# Reshaping a nanobody against bacterial FMN reductase

A glutamate on a strand of bacterial FMN reductase offers a binder both a charged side chain and a backbone to pair with. Here a nanobody meets it, and each variant is built on the running best and compared with it. All structures, and every gain, loss or tie, are computed rather than measured.

Target: MRLRVLGLAGSPRRRGNTELLLDQVLAGAANRGAQTEKLILADMRIGPCRECDSCSETGRCVQQDDYQLLYPRLIKAERIVLAAPIFFTGLPAQAKAFIDRCQCFWARKHVLKDPLPSTDTGVQRQGFLVSTAGGADVSFQCAIRAVKAFLETLDAQYGGELSFPGVDEKGAILNHPTALEDAFALGKSLARPGEG

Starting nanobody: DVQLVESGGGLVHPGGSLRLSCAASGRTLFLNTMGWFRQAPGKDREFVAAIRWSDGRTYYADSVQGRFTISRDNDKNSVYLQMNSLKPEDTAVYYCAANHLFNLTSKKEDYLYWGRGTQVTVSS

Numbering is sequential along each chain, not by an antibody scheme. Residues named here belong to the binder up to position 124, and to the target above that.

## L101I, F102W and N103Q

In CDR3, L101 rests on target E161. F102 pairs with the E161 backbone and lies against F128, L162, A185 and L186, while N103 hydrogen-bonds to the S163 backbone and touches F164.

Together the changes are predicted to weaken binding greatly. No reliable pose emerges, and the larger side chains at 102 and 103 may not fit.

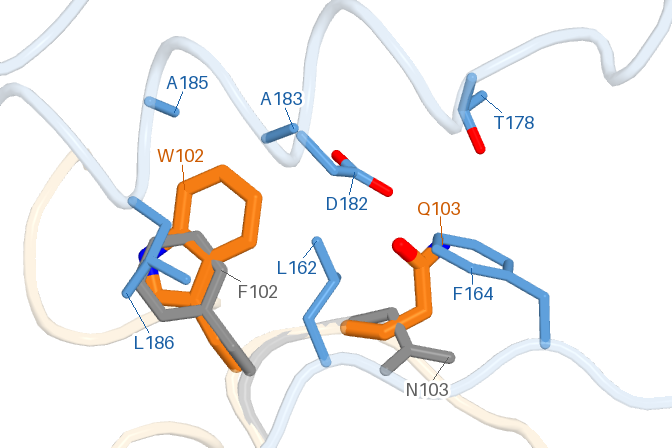
F102W and N103Q overlaid on the earlier pose near target L162, F164 and L186, with old side chains gray, new ones orange and target residues blue. In every panel, a dashed line is a polar contact in that particular model; the description keeps to bonds found in a majority of the models.

## F30M and N32G

In CDR1, F30 leans on target Q157 and N32 hydrogen-bonds to the G159 backbone. The variant is less likely to bind, by the model.

M30 only grazes G194 and E195, G32 holds no contact, and F102 leaves F128. New contacts from L31 to F128 and from S54 to S189 and R192 apparently fail to compensate.

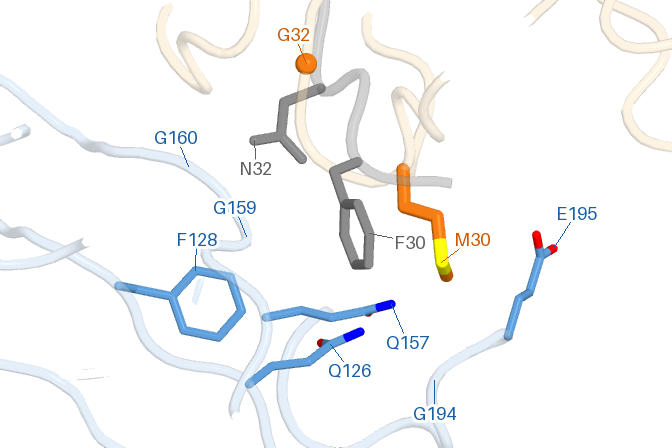
F30M and N32G near target Q157, G159, G194 and E195.

## N99S and H100R

In CDR3, N99 has no lasting partner, while H100 pairs backbones with target E161. Weaker binding is predicted. S99 remains unengaged, and R100 loses the pairing and sits near target K148, suggesting repulsion between positive charges.

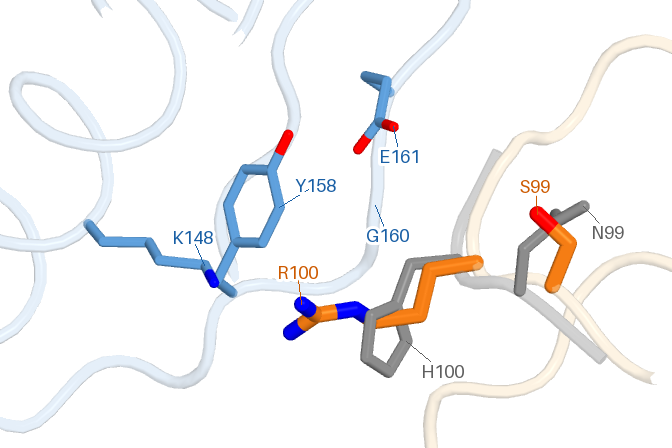
H100R and N99S near target K148 and E161.

## R57S, H100R and L112D

R57 in CDR2 forms a salt bridge with target E181, H100 bonds to E161, and L112 in CDR3 has no steady contact. This variant is predicted to bind far more weakly. Its placement is uncertain, though serine cannot preserve a salt bridge.

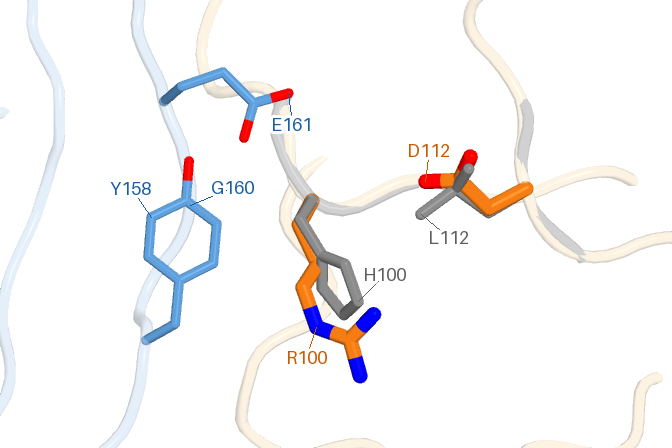
H100R and L112D overlaid on the earlier pose, with target Y158, G160 and E161.

## R57S, H100R and L101S

R57 pairs with target E181, and both H100 and L101 meet E161. By the model, binding becomes much less likely, with no dependable pose. The two changes shared with the previous variant are suspects, but neither is isolated.

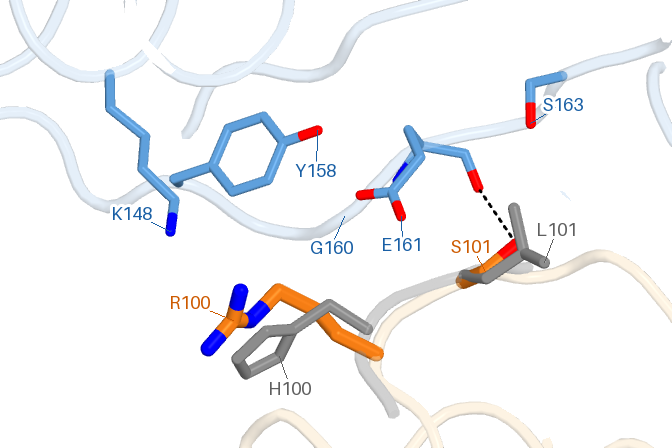
H100R and L101S near target K148, E161 and S163.

## L29R, R52Y and L101K

L29 in CDR1 touches target G196, R52 in CDR2 forms a salt bridge with D182, and L101 rests on E161. Predicted binding weakens sharply. The model cannot place the variant reliably, and losing the charge opposite D182 is one possible cause.

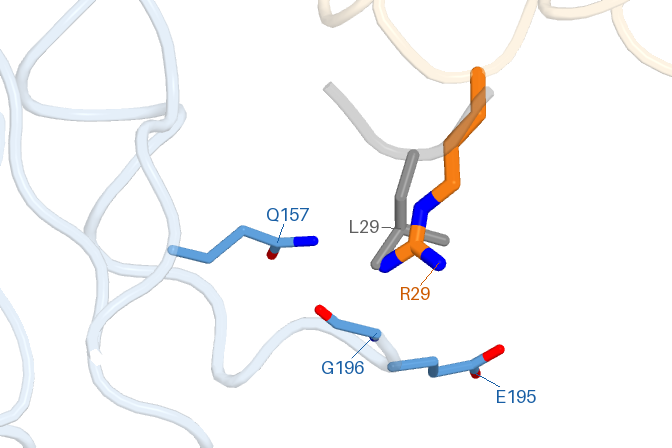
L29R near target Q157, E195 and G196.

## F30Y and N103Y

F30 contacts target Q157, and N103 meets S163 and F164. With two tyrosines, the nanobody is predicted to bind much more weakly. No clear pose results, though a ring at 103 could crowd the target strand.

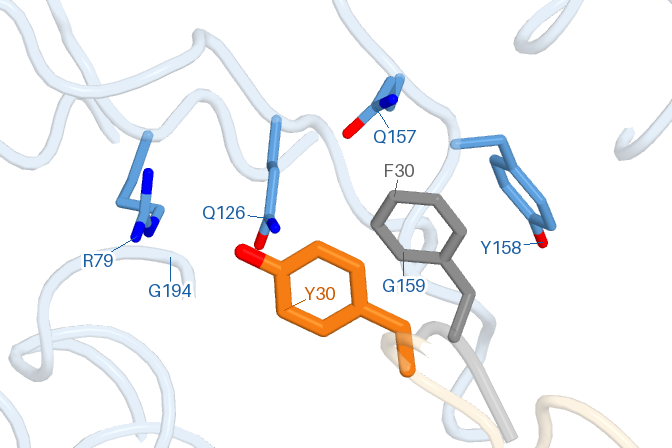
F30Y overlaid on the earlier pose near target Q157, Y158 and G159.

## N32Y

N32 hydrogen-bonds to the backbone of target G159. This change alone is predicted to weaken binding greatly. Y32 merely brushes G159, and F102 loses F128. A small amide probably reaches that backbone in a way a bulky ring cannot.

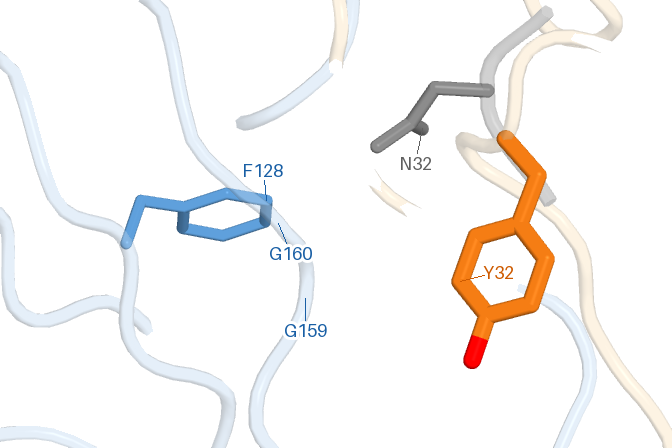
N32Y near target F128, G159 and G160.

## L29K and R52Y

L29 lies against target G196, and R52 pairs with D182. The model finds this variant far less likely to bind and settles on no pose. Both variants carrying R52Y fare badly, which hints that the salt bridge matters, although both also add a positive charge at 29.

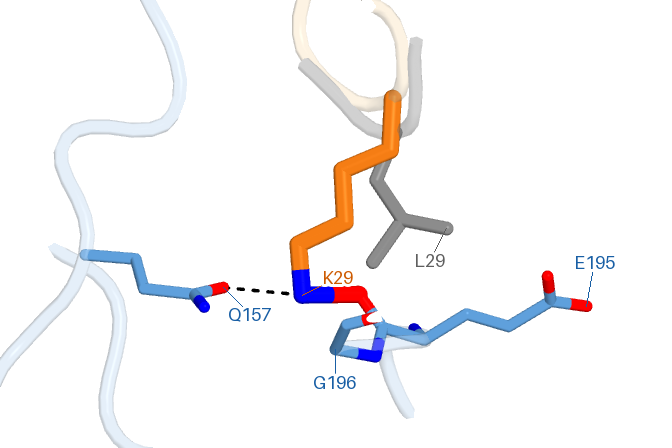
L29K near target Q157, E195 and G196.

## N103F

N103 bonds to the target's S163 backbone and touches F164. Much weaker binding is predicted, without a trustworthy pose. Phenylalanine removes the hydrogen bond and adds bulk, and the earlier glutamine and tyrosine variants are also consistent with limited room here.

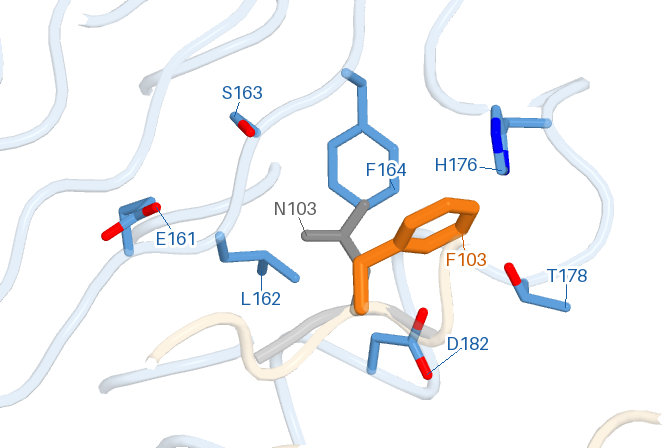
N103F overlaid on the earlier pose near target S163, F164 and D182.

## R57K, L101Q and N103A

R57 pairs with target E181, L101 rests on E161, and N103 meets S163 and F164. The combination is predicted to strengthen binding and becomes the running best.

K57 bridges to both E181 and D182, Q101 hydrogen-bonds to the backbone and side chain of S163, and A103 still touches F164. Position 101 seems to take over the bonding role of 103, but no single change can be credited.

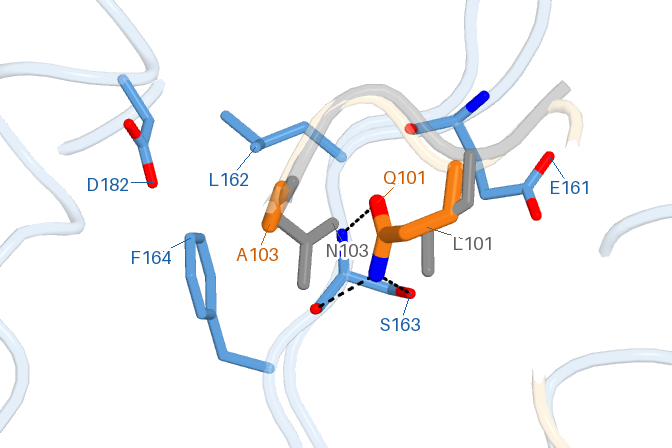
N103A and L101Q near target E161, S163 and F164.

## H100S

In the running best, H100 lies against target G160 and E161 and pairs with the E161 backbone. The variant is predicted to bind more tightly, so H100S is carried forward.

S100 keeps the pairing and adds a hydrogen bond to E161, while L29 gains contact with Q157 and F102 with S189. A small hydroxyl probably suits the glutamate better than histidine or a long arginine.

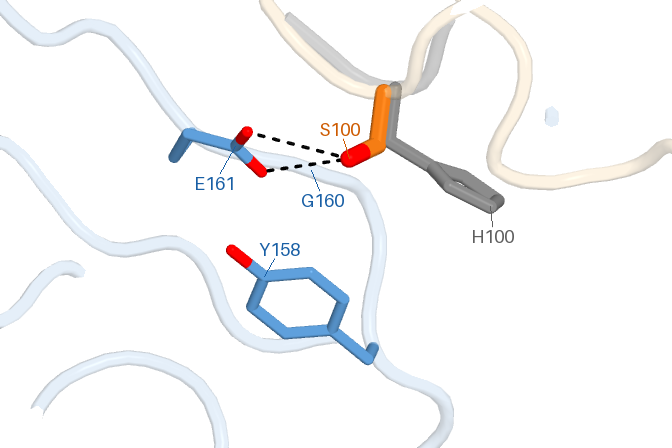
H100S near target Y158, G160 and E161.

## L112Q

L112 only skims target Q141. Predicted binding is essentially unchanged, and leucine stays. Q112 grazes the same residue, suggesting that this peripheral position contributes little.

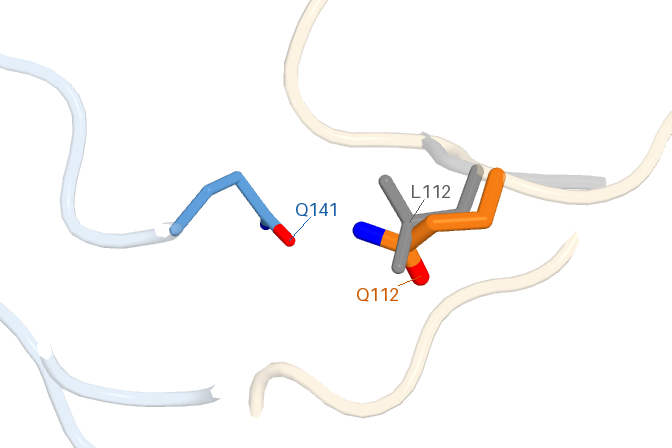
L112Q beside target Q141.

## L29S, Q101S and A103N

L29 touches target Q157, Q101 bonds to S163, and A103 rests on F164. These changes make binding far less likely, by the model.

S29 scarcely reaches Q157, S101 turns to E161, and N103 bonds to the S163 backbone. F102 trades L162, A185 and S189 for F128, G160 and E161. Its shift away from the target helix may explain the loss.

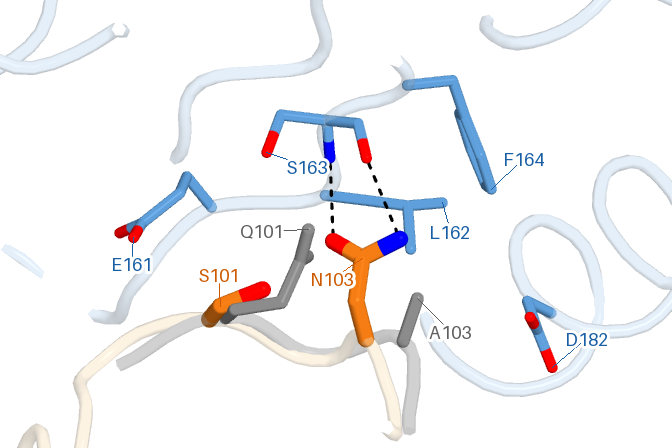
A103N and Q101S near target E161, S163 and F164.

## D55E, K57E and F102L

D55 in CDR2 brushes target A185, K57 bridges to E181 and D182, and F102 nestles among L162, A185, L186 and S189. The variant is predicted to bind far more weakly and has no convincing pose. E57 would face like charges, and leucine may fill the ring's space poorly.

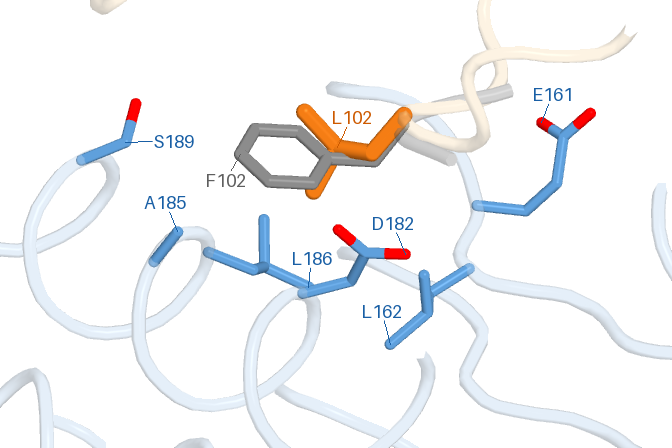
F102L overlaid on the earlier pose near target L162, A185, L186 and S189.

## R52N and Q101N

R52 pairs with target D182, and Q101 bonds to S163. Predicted binding falls steeply, leaving the pose unresolved. N52 lacks the charge for a salt bridge, and the shorter N101 may not reach S163.

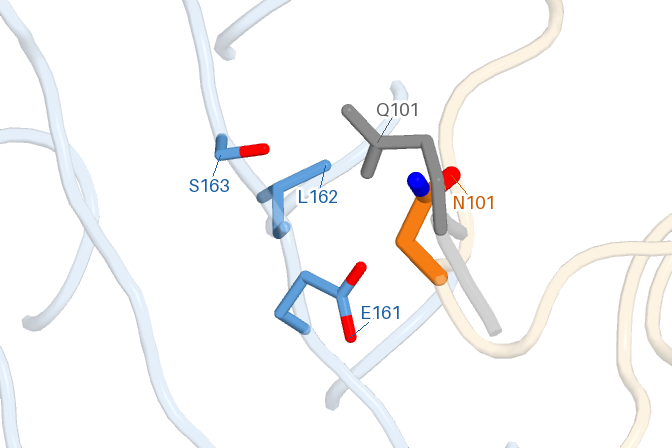
Q101N overlaid on the earlier pose near target E161, L162 and S163.

## L29G and N99T

L29 leans on target Q157, while N99 hardly meets E161. The pair is predicted to strengthen binding, and both changes join the running best. Neither new residue holds a steady target contact, so the contacts do not explain the gain.

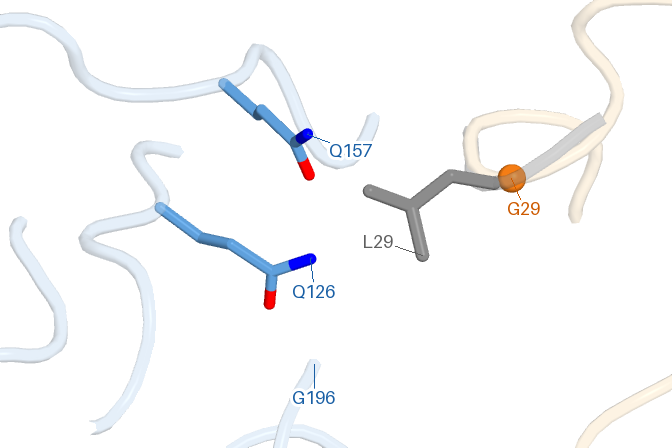
L29G near target Q126, Q157 and G196.

## A103N

A103 rests on target F164. By the model, the variant is about as likely to bind as before, and alanine stays.

N103 touches L162, F164 and D182 and bonds to the S163 backbone, while Q101 loses its own bond to that backbone. The exchange may cancel out. It also suggests that A103N alone did not cause the earlier loss alongside L29S and Q101S.

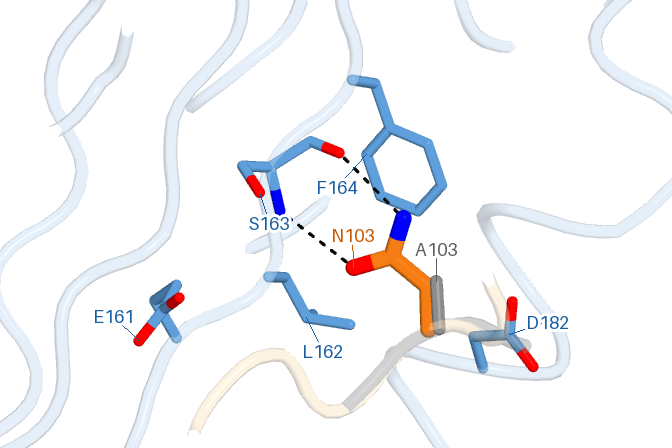
A103N near target L162, S163, F164 and D182.

## The final design

The overall best carries L29G, R57K, N99T, H100S, L101Q and N103A. It is predicted to bind far more tightly than the start, with a confidently modelled interface.

Final nanobody: DVQLVESGGGLVHPGGSLRLSCAASGRTGFLNTMGWFRQAPGKDREFVAAIRWSDGKTYYADSVQGRFTISRDNDKNSVYLQMNSLKPEDTAVYYCAATSQFALTSKKEDYLYWGRGTQVTVSS

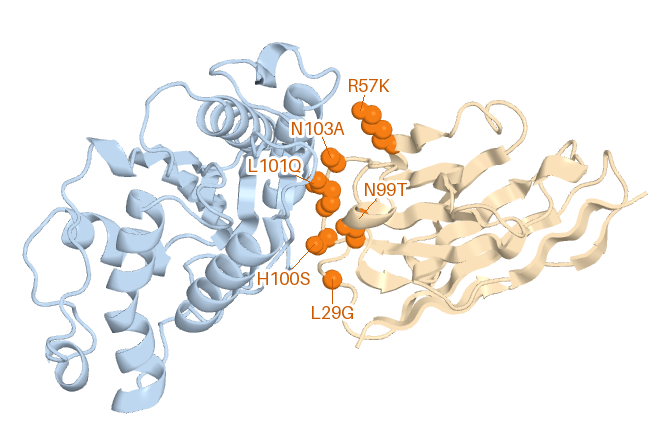
The final complex, with the target pale blue, the binder pale orange and side chains that differ from the start as orange spheres.

## What this target wants from a binder

The predictions favor a CDR3 that follows the target strand from E161 to F164. Serine at 100 bonds to E161, glutamine at 101 reaches S163, and phenylalanine at 102 pairs with the E161 backbone while setting its ring between L162 and the helix bearing A185, L186 and S189. Position 103 suits a compact residue, either alanine or asparagine.

Around this core, they favor positive side chains at 52 and 57, facing E181 and D182, and asparagine at 32 for the G159 backbone. Positions 29 and 99 need no direct contact.

They argue against aromatic rings at 32 or 103. Arginine at 100, replacing F102 and removing either positive charge in CDR2 also look unfavorable, though that evidence comes only from combined changes.